# Edits to a minibinder against a histidine phosphatase family protein

The target was a histidine phosphatase family protein from Paenibacillaceae.

Target sequence: MKRIFLVRHCAAAGQQPDAPLSEEGVRQSKKMAELLRKFDVEYIVSSPYKRAIESVRPLSEITGVDTAIDHRLRERVLSSKPLDDWMDCLKKSFEDLDMKYEGGESSREAMSRGIQVIEDSIARPEQSIVVASHGGLLSLMIKHFNPNFGFQEWRQLTNPDVFLLKWEDSGLPSVERLVSD

Starting binder sequence: MTLEELKKKMEKKLKNAKELAKAEYEEFYKEYKEAEEAIDKIEDPEEKLKAFKKFFKELSWKIQLAIQGNS

Backbone model:
């Protein structure tokens, strides 16, 4: 009944907030728009980062649905300070959701703001909604519904990646990874 | 920490960048090899280690930001 498509942005040219998509990322965004076209997307909400906005722009153009911006969809910040072993720190953050590194968010804090967007989306009248974000935050949003989703699953995400959350009536949604052409 | 230990850590971070920050990896690798070459020419071992520690912190931070931004 209600469908929420969690989208990890397409390949970017860099990591800063205003970095555009790469040439490959632009091609990916057009292909993703054709994939999502058949689901009658009625609402699009995105991270404020340029790479996320650009990833859904072709979909916005072919559907005529404007892209809303929600700052709660920005990437998870693990730390604002250098970490000796960032990968190990991220792995531990999936094991202990309340662990917090200097200047960063705990996994629970990041998960909470991502889930707030999902809850707002469920409350909307639109039946098919696209939520565009980043790999770190998207992993935590999925983990909320599928606790076995963790560090290894995050590591295997692609640019782009699309997960469908689908609610029948009430309770937990089904979670399905969509195959991208 | 010894110079060799720092080099091993840097190589692990570059391996992670190759996997998780592919677009930036070639530039990071070039930066590392250029710095390694220049620093290896320093004769005083204490100055060499100090120079490498400074470079290590700078490149490690760039790599961390790239991985965080692309994930």
């Amino acid at each position: 009944m209600k469908r929420i498509f969690l989208v990890r942005h397409c390949a970017a040219a860099g990591q800063q907030p205003d970095a555009p998509l790469s040439e490959e990322g632009v091609r990916q965004s057009k292909k993703m728009a054709e994939l999502l076209r058949k689901f009658d997307v009625e609402y699009i909400v995105s991270s404020p980062y340029k790479r996320a906005i650009e990833s859904v722009r072709p979909l916005s153009e072919i559907t005529g649905v404007d892209t809303a911006i929600d700052h709660r969809l920005r990437e998870r910040v693990l730390s604002s300070k250098p970490l000796d072993d960032w990968m190990d720190c991220l792995k531990k953050s999936f094991e202990d959701l309340d662990m917090k590194y200097e200047g960063g968010e705990s996994s629970r804090e990041a998960m909470s703001r991502g889930i707030q967007v999902i809850e707002d989306s469920i409350a909307r009248p639109e039946q098919s909604i696209v939520v565009a974000s980043h790999g770190g935050l998207l992993s935590l949003m999925i983990k909320h519904f599928n606790p076995n989703f963790g560090f290894q699953e995050w590591r295997q995400l692609t640019n782009p990646d699309v997960f469908l959350l689908k609610w029948e009536d009430s309770g937990l949604p089904s979670v399905e990874r969509l195959v991208s052409d | 920490m010894t110079l060799e230990e720092l080099k091993k850590k840097m190589e692990k971070k570059l391996k992670n960048a190759k996997e998780l920050a592919k677009a930036e990896y070639e530039e990071f690798y070039k930066e590392y090899k250029e710095a390694e070459e220049a620093i290896d020419k320093i004769e005083d071992p204490e100055e060499k280690l100090k120079a490498f520690k400074k470079f290590f912190k700078e490149l490690s931070w760039k790599i961390q930001l790239a991985i965080q931004g692309n994930s």

All structures and binding effects described here came from computation rather than measurement.

Round 1. Relative to the starting design, glutamine in place of Trp61 and glutamate in place of Gln64 weakened the predicted association. From the binder's third helix, Trp61 had rested against the target's Ser80–Pro82 loop, while Gln64 hydrogen-bonded to the backbone of target Lys81 and Leu83. The variant could not be placed reliably.

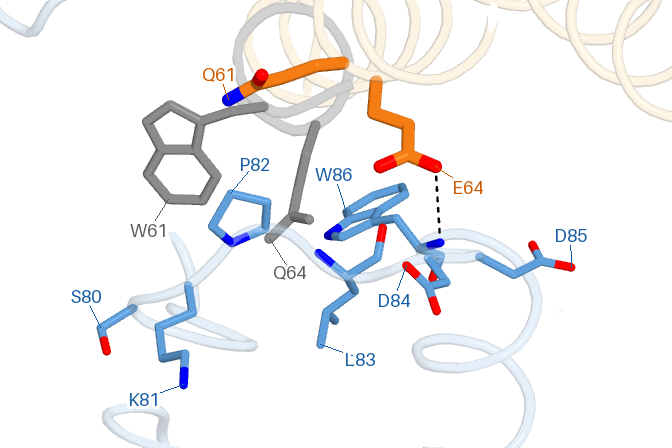
Glutamine at 61 and glutamate at 64 near target Ser80–Trp86, with old side chains gray, new ones orange and target residues blue. The close-ups each come from a single predicted structure, whose polar contacts are dashed; the text follows the consensus of the predictions, so the two can differ.

Round 2. Introducing glutamate in place of Trp61 alone was predicted to lower binding. No dependable complex emerged, suggesting that a small, charged side chain could not replace the broad ring lying against the target loop.

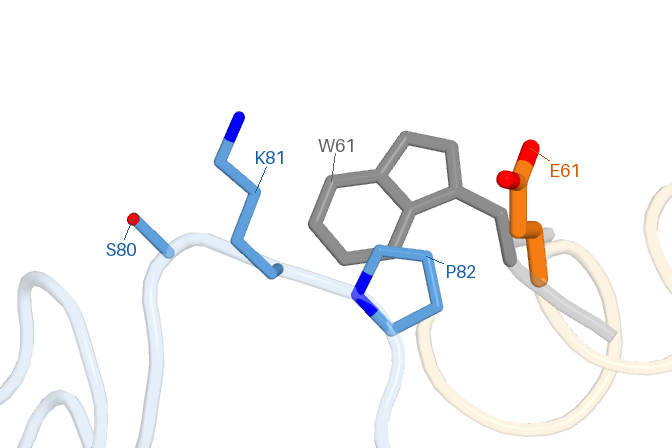
Glutamate in place of Trp61, near target Ser80, Lys81 and Pro82.

Round 3. Within the binder's third helix, tyrosine in place of Leu65 and histidine in place of Gln68 greatly decreased predicted affinity. Leu65 had only grazed target Gln15, whereas Gln68 had both packed against and hydrogen-bonded to target Trp86. The variant's position was uncertain, and neither edit could be singled out.

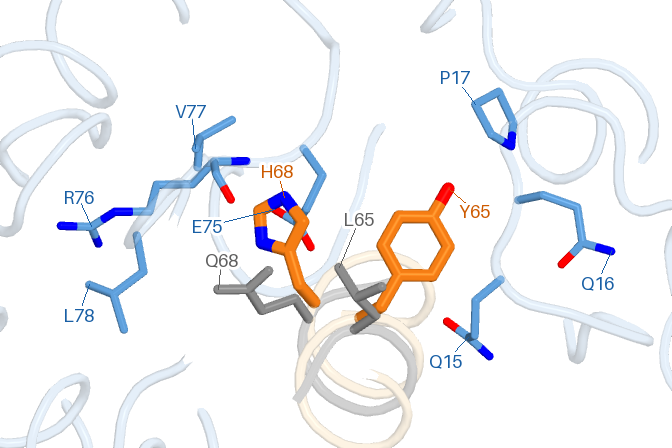
Tyrosine at 65 and histidine at 68, near target Gln15 and Glu75–Leu78.

Round 4. The variant with arginine in place of Glu19 and alanine in place of Gln68 was predicted to bind less tightly than the starting design. In the first helix, Glu19 had formed a salt bridge with target Arg155; arginine reached that residue's backbone but brought positive charges together. Ala68 still touched target Trp86, without the hydrogen bond. Either edit could have been costly.

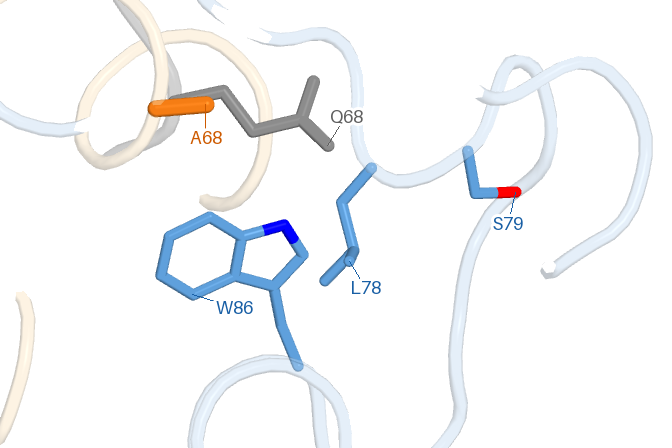
Alanine in place of Gln68, near target Leu78, Ser79 and Trp86.

Round 5. Glutamine in place of Ser71, the binder's last residue, strengthened the predicted interaction. Like serine, it made backbone hydrogen bonds to target Arg8 and Gly135, though the one to Gly136 gave way to one with His9. It also packed against target Glu75 and Trp154 and hydrogen-bonded to the latter, so its greater reach probably helped. This became the best design so far.

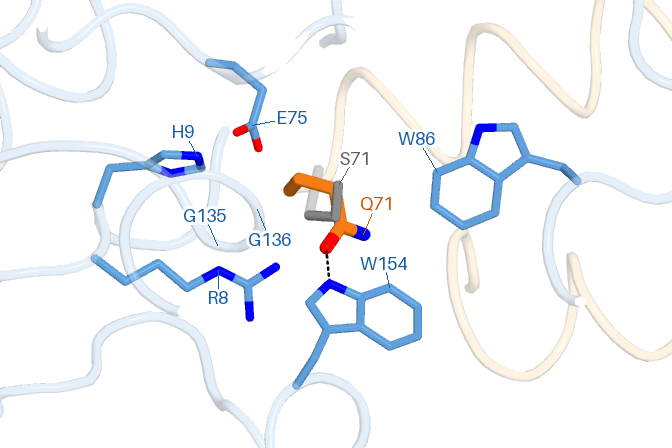
Glutamine in place of Ser71, among target Arg8, His9, Glu75, Gly135 and Trp154.

Round 6. Relative to the best design so far, methionine in place of Lys12 left the predicted association about the same. A salt bridge from the first helix to target Asp85 became a faint contact with Asp84 and Asp85, suggesting that the bridge contributed little. The edit was not kept.

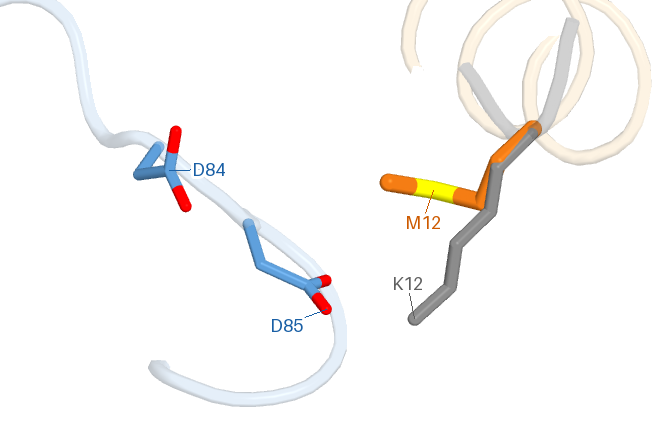
Methionine in place of Lys12, near target Asp84 and Asp85.

Round 7. Introducing phenylalanine in place of both Leu20 and Ile67 was predicted to raise binding. Phe20, in the first helix, retained leucine's contacts with target Met87 and Trp154 and added Arg155. Phe67, in the third, extended isoleucine's contact with target Trp86 to Met87. The rings plausibly covered this largely nonpolar surface more fully, although hydrogen bonds around binder Gln68 and Gln71 also changed. Both edits were carried forward.

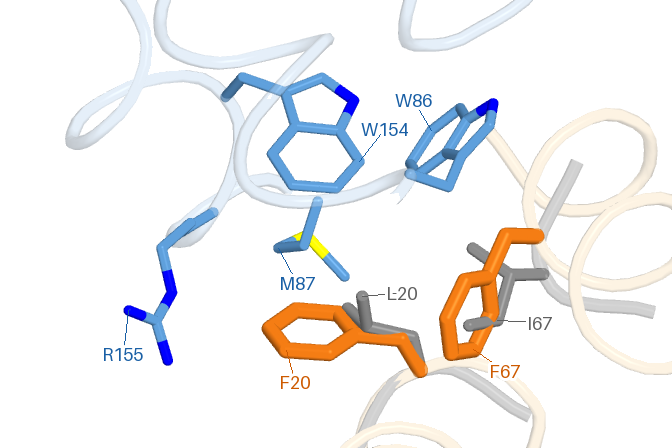
Phenylalanines at 20 and 67, near target Trp86, Met87, Trp154 and Arg155.

Round 8. Within the binder, lysine in place of Gln64 and methionine in place of Gln68 sharply decreased predicted affinity. The glutamines had hydrogen-bonded to the target's loop backbone and packed against its Trp86. No reliable arrangement was found for the variant, perhaps because neither replacement could reproduce an amide's hydrogen bonding.

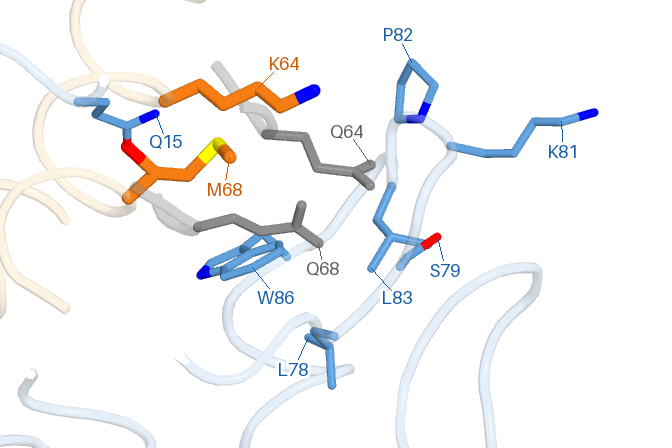
Lysine at 64 and methionine at 68, near target Ser79, Lys81, Leu83 and Trp86.

Round 9. The variant with arginine in place of Lys9 and methionine in place of Phe20 was predicted to bind less tightly than the best design so far. Arg9 preserved the first helix's salt bridge to target Asp84. Met20 kept target Trp154 but lost Met87 and Arg155, making reduced packing the likelier cause.

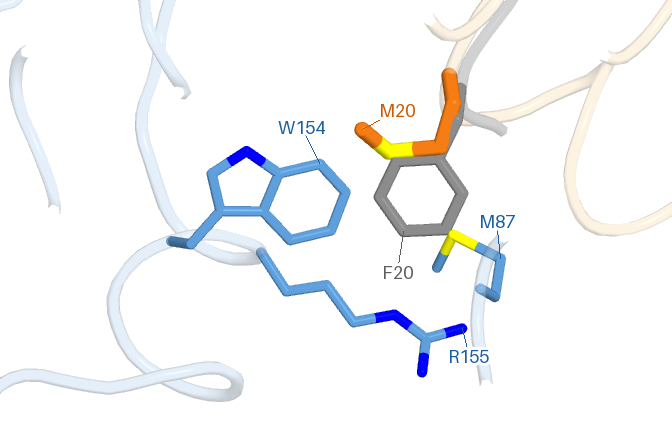
Methionine in place of Phe20, near target Met87, Trp154 and Arg155.

Round 10. Phenylalanine in place of Glu19, with tyrosine in place of Phe67, greatly weakened the predicted interaction. Phe19 found no lasting partner to replace the salt bridge to target Arg155, and binder Lys12 lost its bridge too. Tyr67 still packed against target Trp86 and Met87. The contacts pointed toward lost charge pairing, though a cost from tyrosine's hydroxyl remained possible.

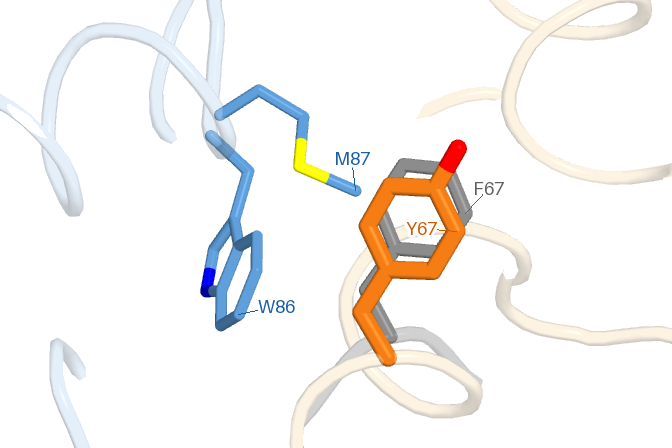
Tyrosine in place of Phe67, near target Trp86 and Met87.

Round 11. Relative to the best design so far, leucine in place of Gln68 and arginine in place of Gln71 weakened the predicted association considerably. The binder shifted, and Leu68 met target Leu78 and Leu90 instead of Trp86. Arg71 lay against target Gln15, abandoning glutamine's contacts around Arg8, Gly135 and Trp154. Its bulk and charge may have suited the site beside Arg8 poorly.

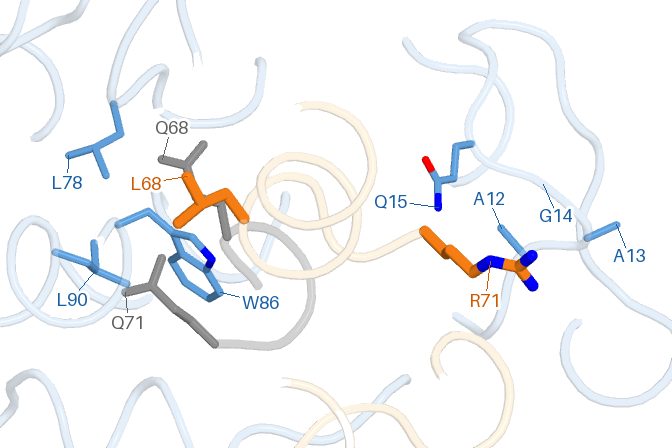
Leucine at 68 and arginine at 71 near target Gln15, Leu78, Trp86 and Leu90, with the old binder overlaid on the new pose.

Round 12. Introducing valine in place of Glu24 and tyrosine in place of Trp61 was predicted to lower binding steeply, and left the binder's placement uncertain. Glu24, in the second helix, had only brushed target Gln15. Tyrosine's smaller ring may have covered the target loop inadequately, but its effect was not isolated.

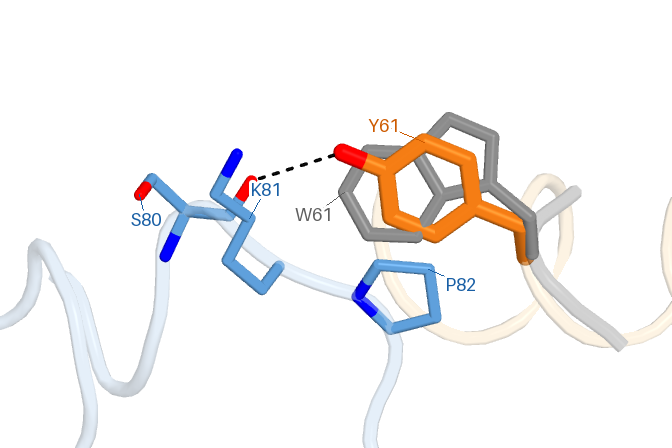
Tyrosine in place of Trp61, near target Ser80, Lys81 and Pro82.

Round 13. Within the binder, leucine in place of Phe20 and asparagine in place of Gln71 greatly decreased predicted affinity. Leu20 gained target Trp86 but lost Arg155. The shorter Asn71 hydrogen-bonded to target Arg8 and Gly135 without glutamine's packing against Glu75, Trp86 and Trp154. Binder residue 68 also lost hold of target Trp86, so the smaller side chains apparently disturbed neighboring contacts.

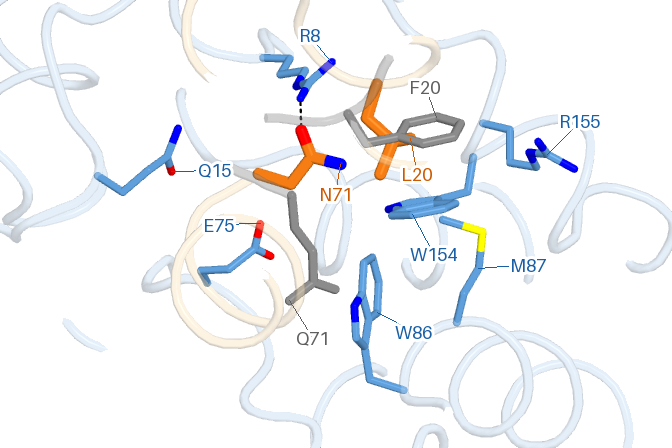
Leucine at 20 and asparagine at 71, near target Arg8, Glu75, Trp86, Met87 and Trp154.

Round 14. The variant with asparagine in place of Lys13 and glycine in place of Trp61 was predicted to bind far less tightly than the best design so far. Lys13 had reached from the first helix to the backbone of target Asp84, and Trp61 had covered the same loop. No trustworthy complex was obtained.

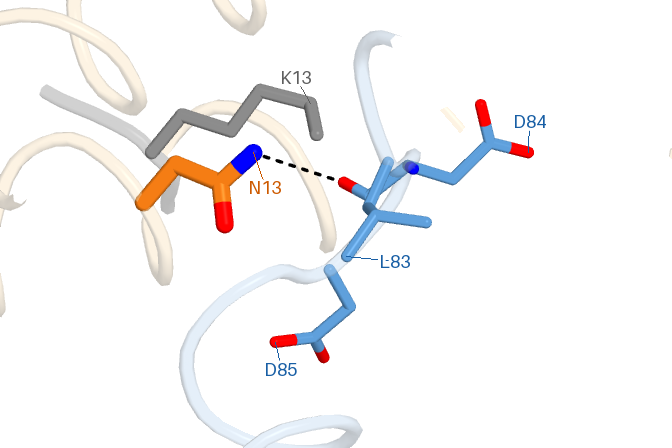
Asparagine in place of Lys13, near target Leu83, Asp84 and Asp85.

Round 15. Glycine in place of Trp61, on its own, greatly weakened the predicted interaction. Lacking a side chain, it made no persistent contact with the target, and glycine may also have loosened the helix. This edit could have accounted for the preceding loss, leaving the role of binder Lys13 unresolved.

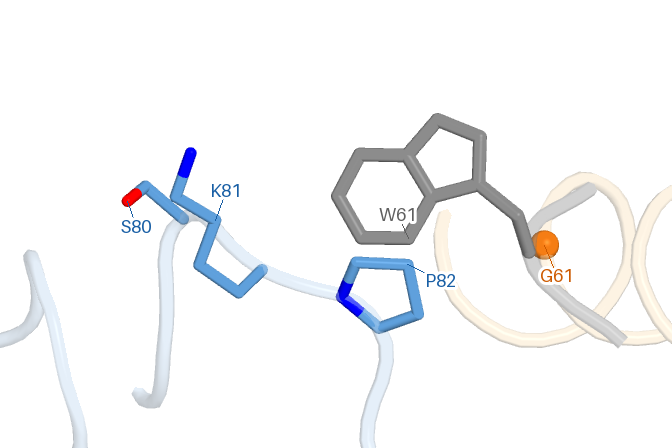
Glycine in place of Trp61, near target Ser80, Lys81 and Pro82.

Round 16. Relative to the best design so far, aspartate in place of Asn16 and glutamate in place of Gln68 strengthened the predicted association. In the first helix, Asn16 had scarcely touched target Met87, and Asp16 sat near the like charge of target Asp85. Glu68 kept the packing and hydrogen bond with target Trp86 but lost the bond to Ser79. Binder Gln71 gained backbone hydrogen bonds to target Gly136 and Trp154. The edited residues' own contacts did not explain the gain. Both edits were kept.

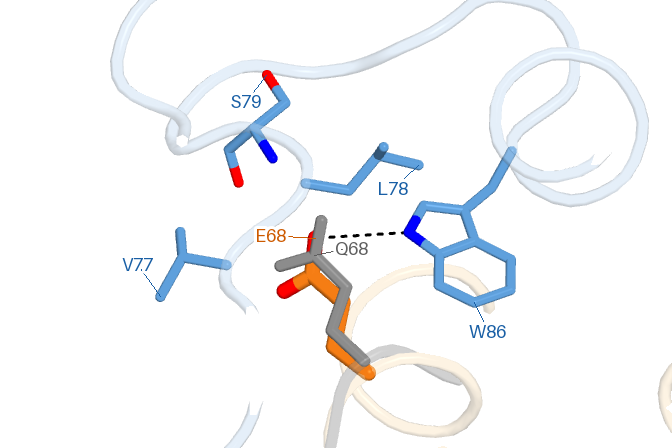
Glutamate in place of Gln68, near target Val77, Leu78, Ser79 and Trp86.

The round 16 design was the best overall, with a confidently modelled interface and far stronger predicted binding than the start. It carried Asp16, Phe20, Phe67, Glu68 and Gln71.

Final binder sequence: MTLEELKKKMEKKLKDAKEFAKAEYEEFYKEYKEAEEAIDKIEDPEEKLKAFKKFFKELSWKIQLAFEGNQ

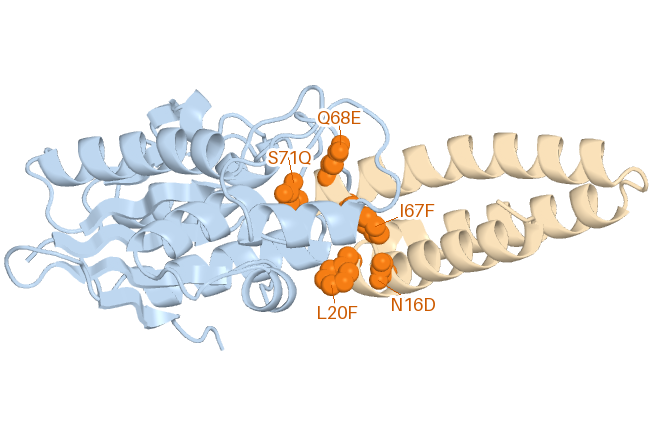
The final complex, with the target pale blue, the binder pale orange and side chains that differ from the start as orange spheres.

For this target, the predictions favored tryptophan at binder position 61 against the Lys81–Pro82 loop, and phenylalanines at 20 and 67 over the target's Trp86, Met87 and Trp154. They favored polar side chains that also pack: glutamine at 64 for the target's loop backbone, glutamate or glutamine at 68 for its Trp86, and glutamine at 71 between its Glu75 and Trp154, with the binder's terminal backbone held by target Arg8. Glutamate at 19 complemented target Arg155, whereas the salt bridge from binder Lys12 appeared dispensable.

The predictions argued most directly against shrinking binder Trp61. Smaller side chains at 20, asparagine or arginine at 71, loss of the acid at 19, replacement of Gln64, and histidine or nonpolar residues at 68 were also disfavored, although each was tested only alongside another edit.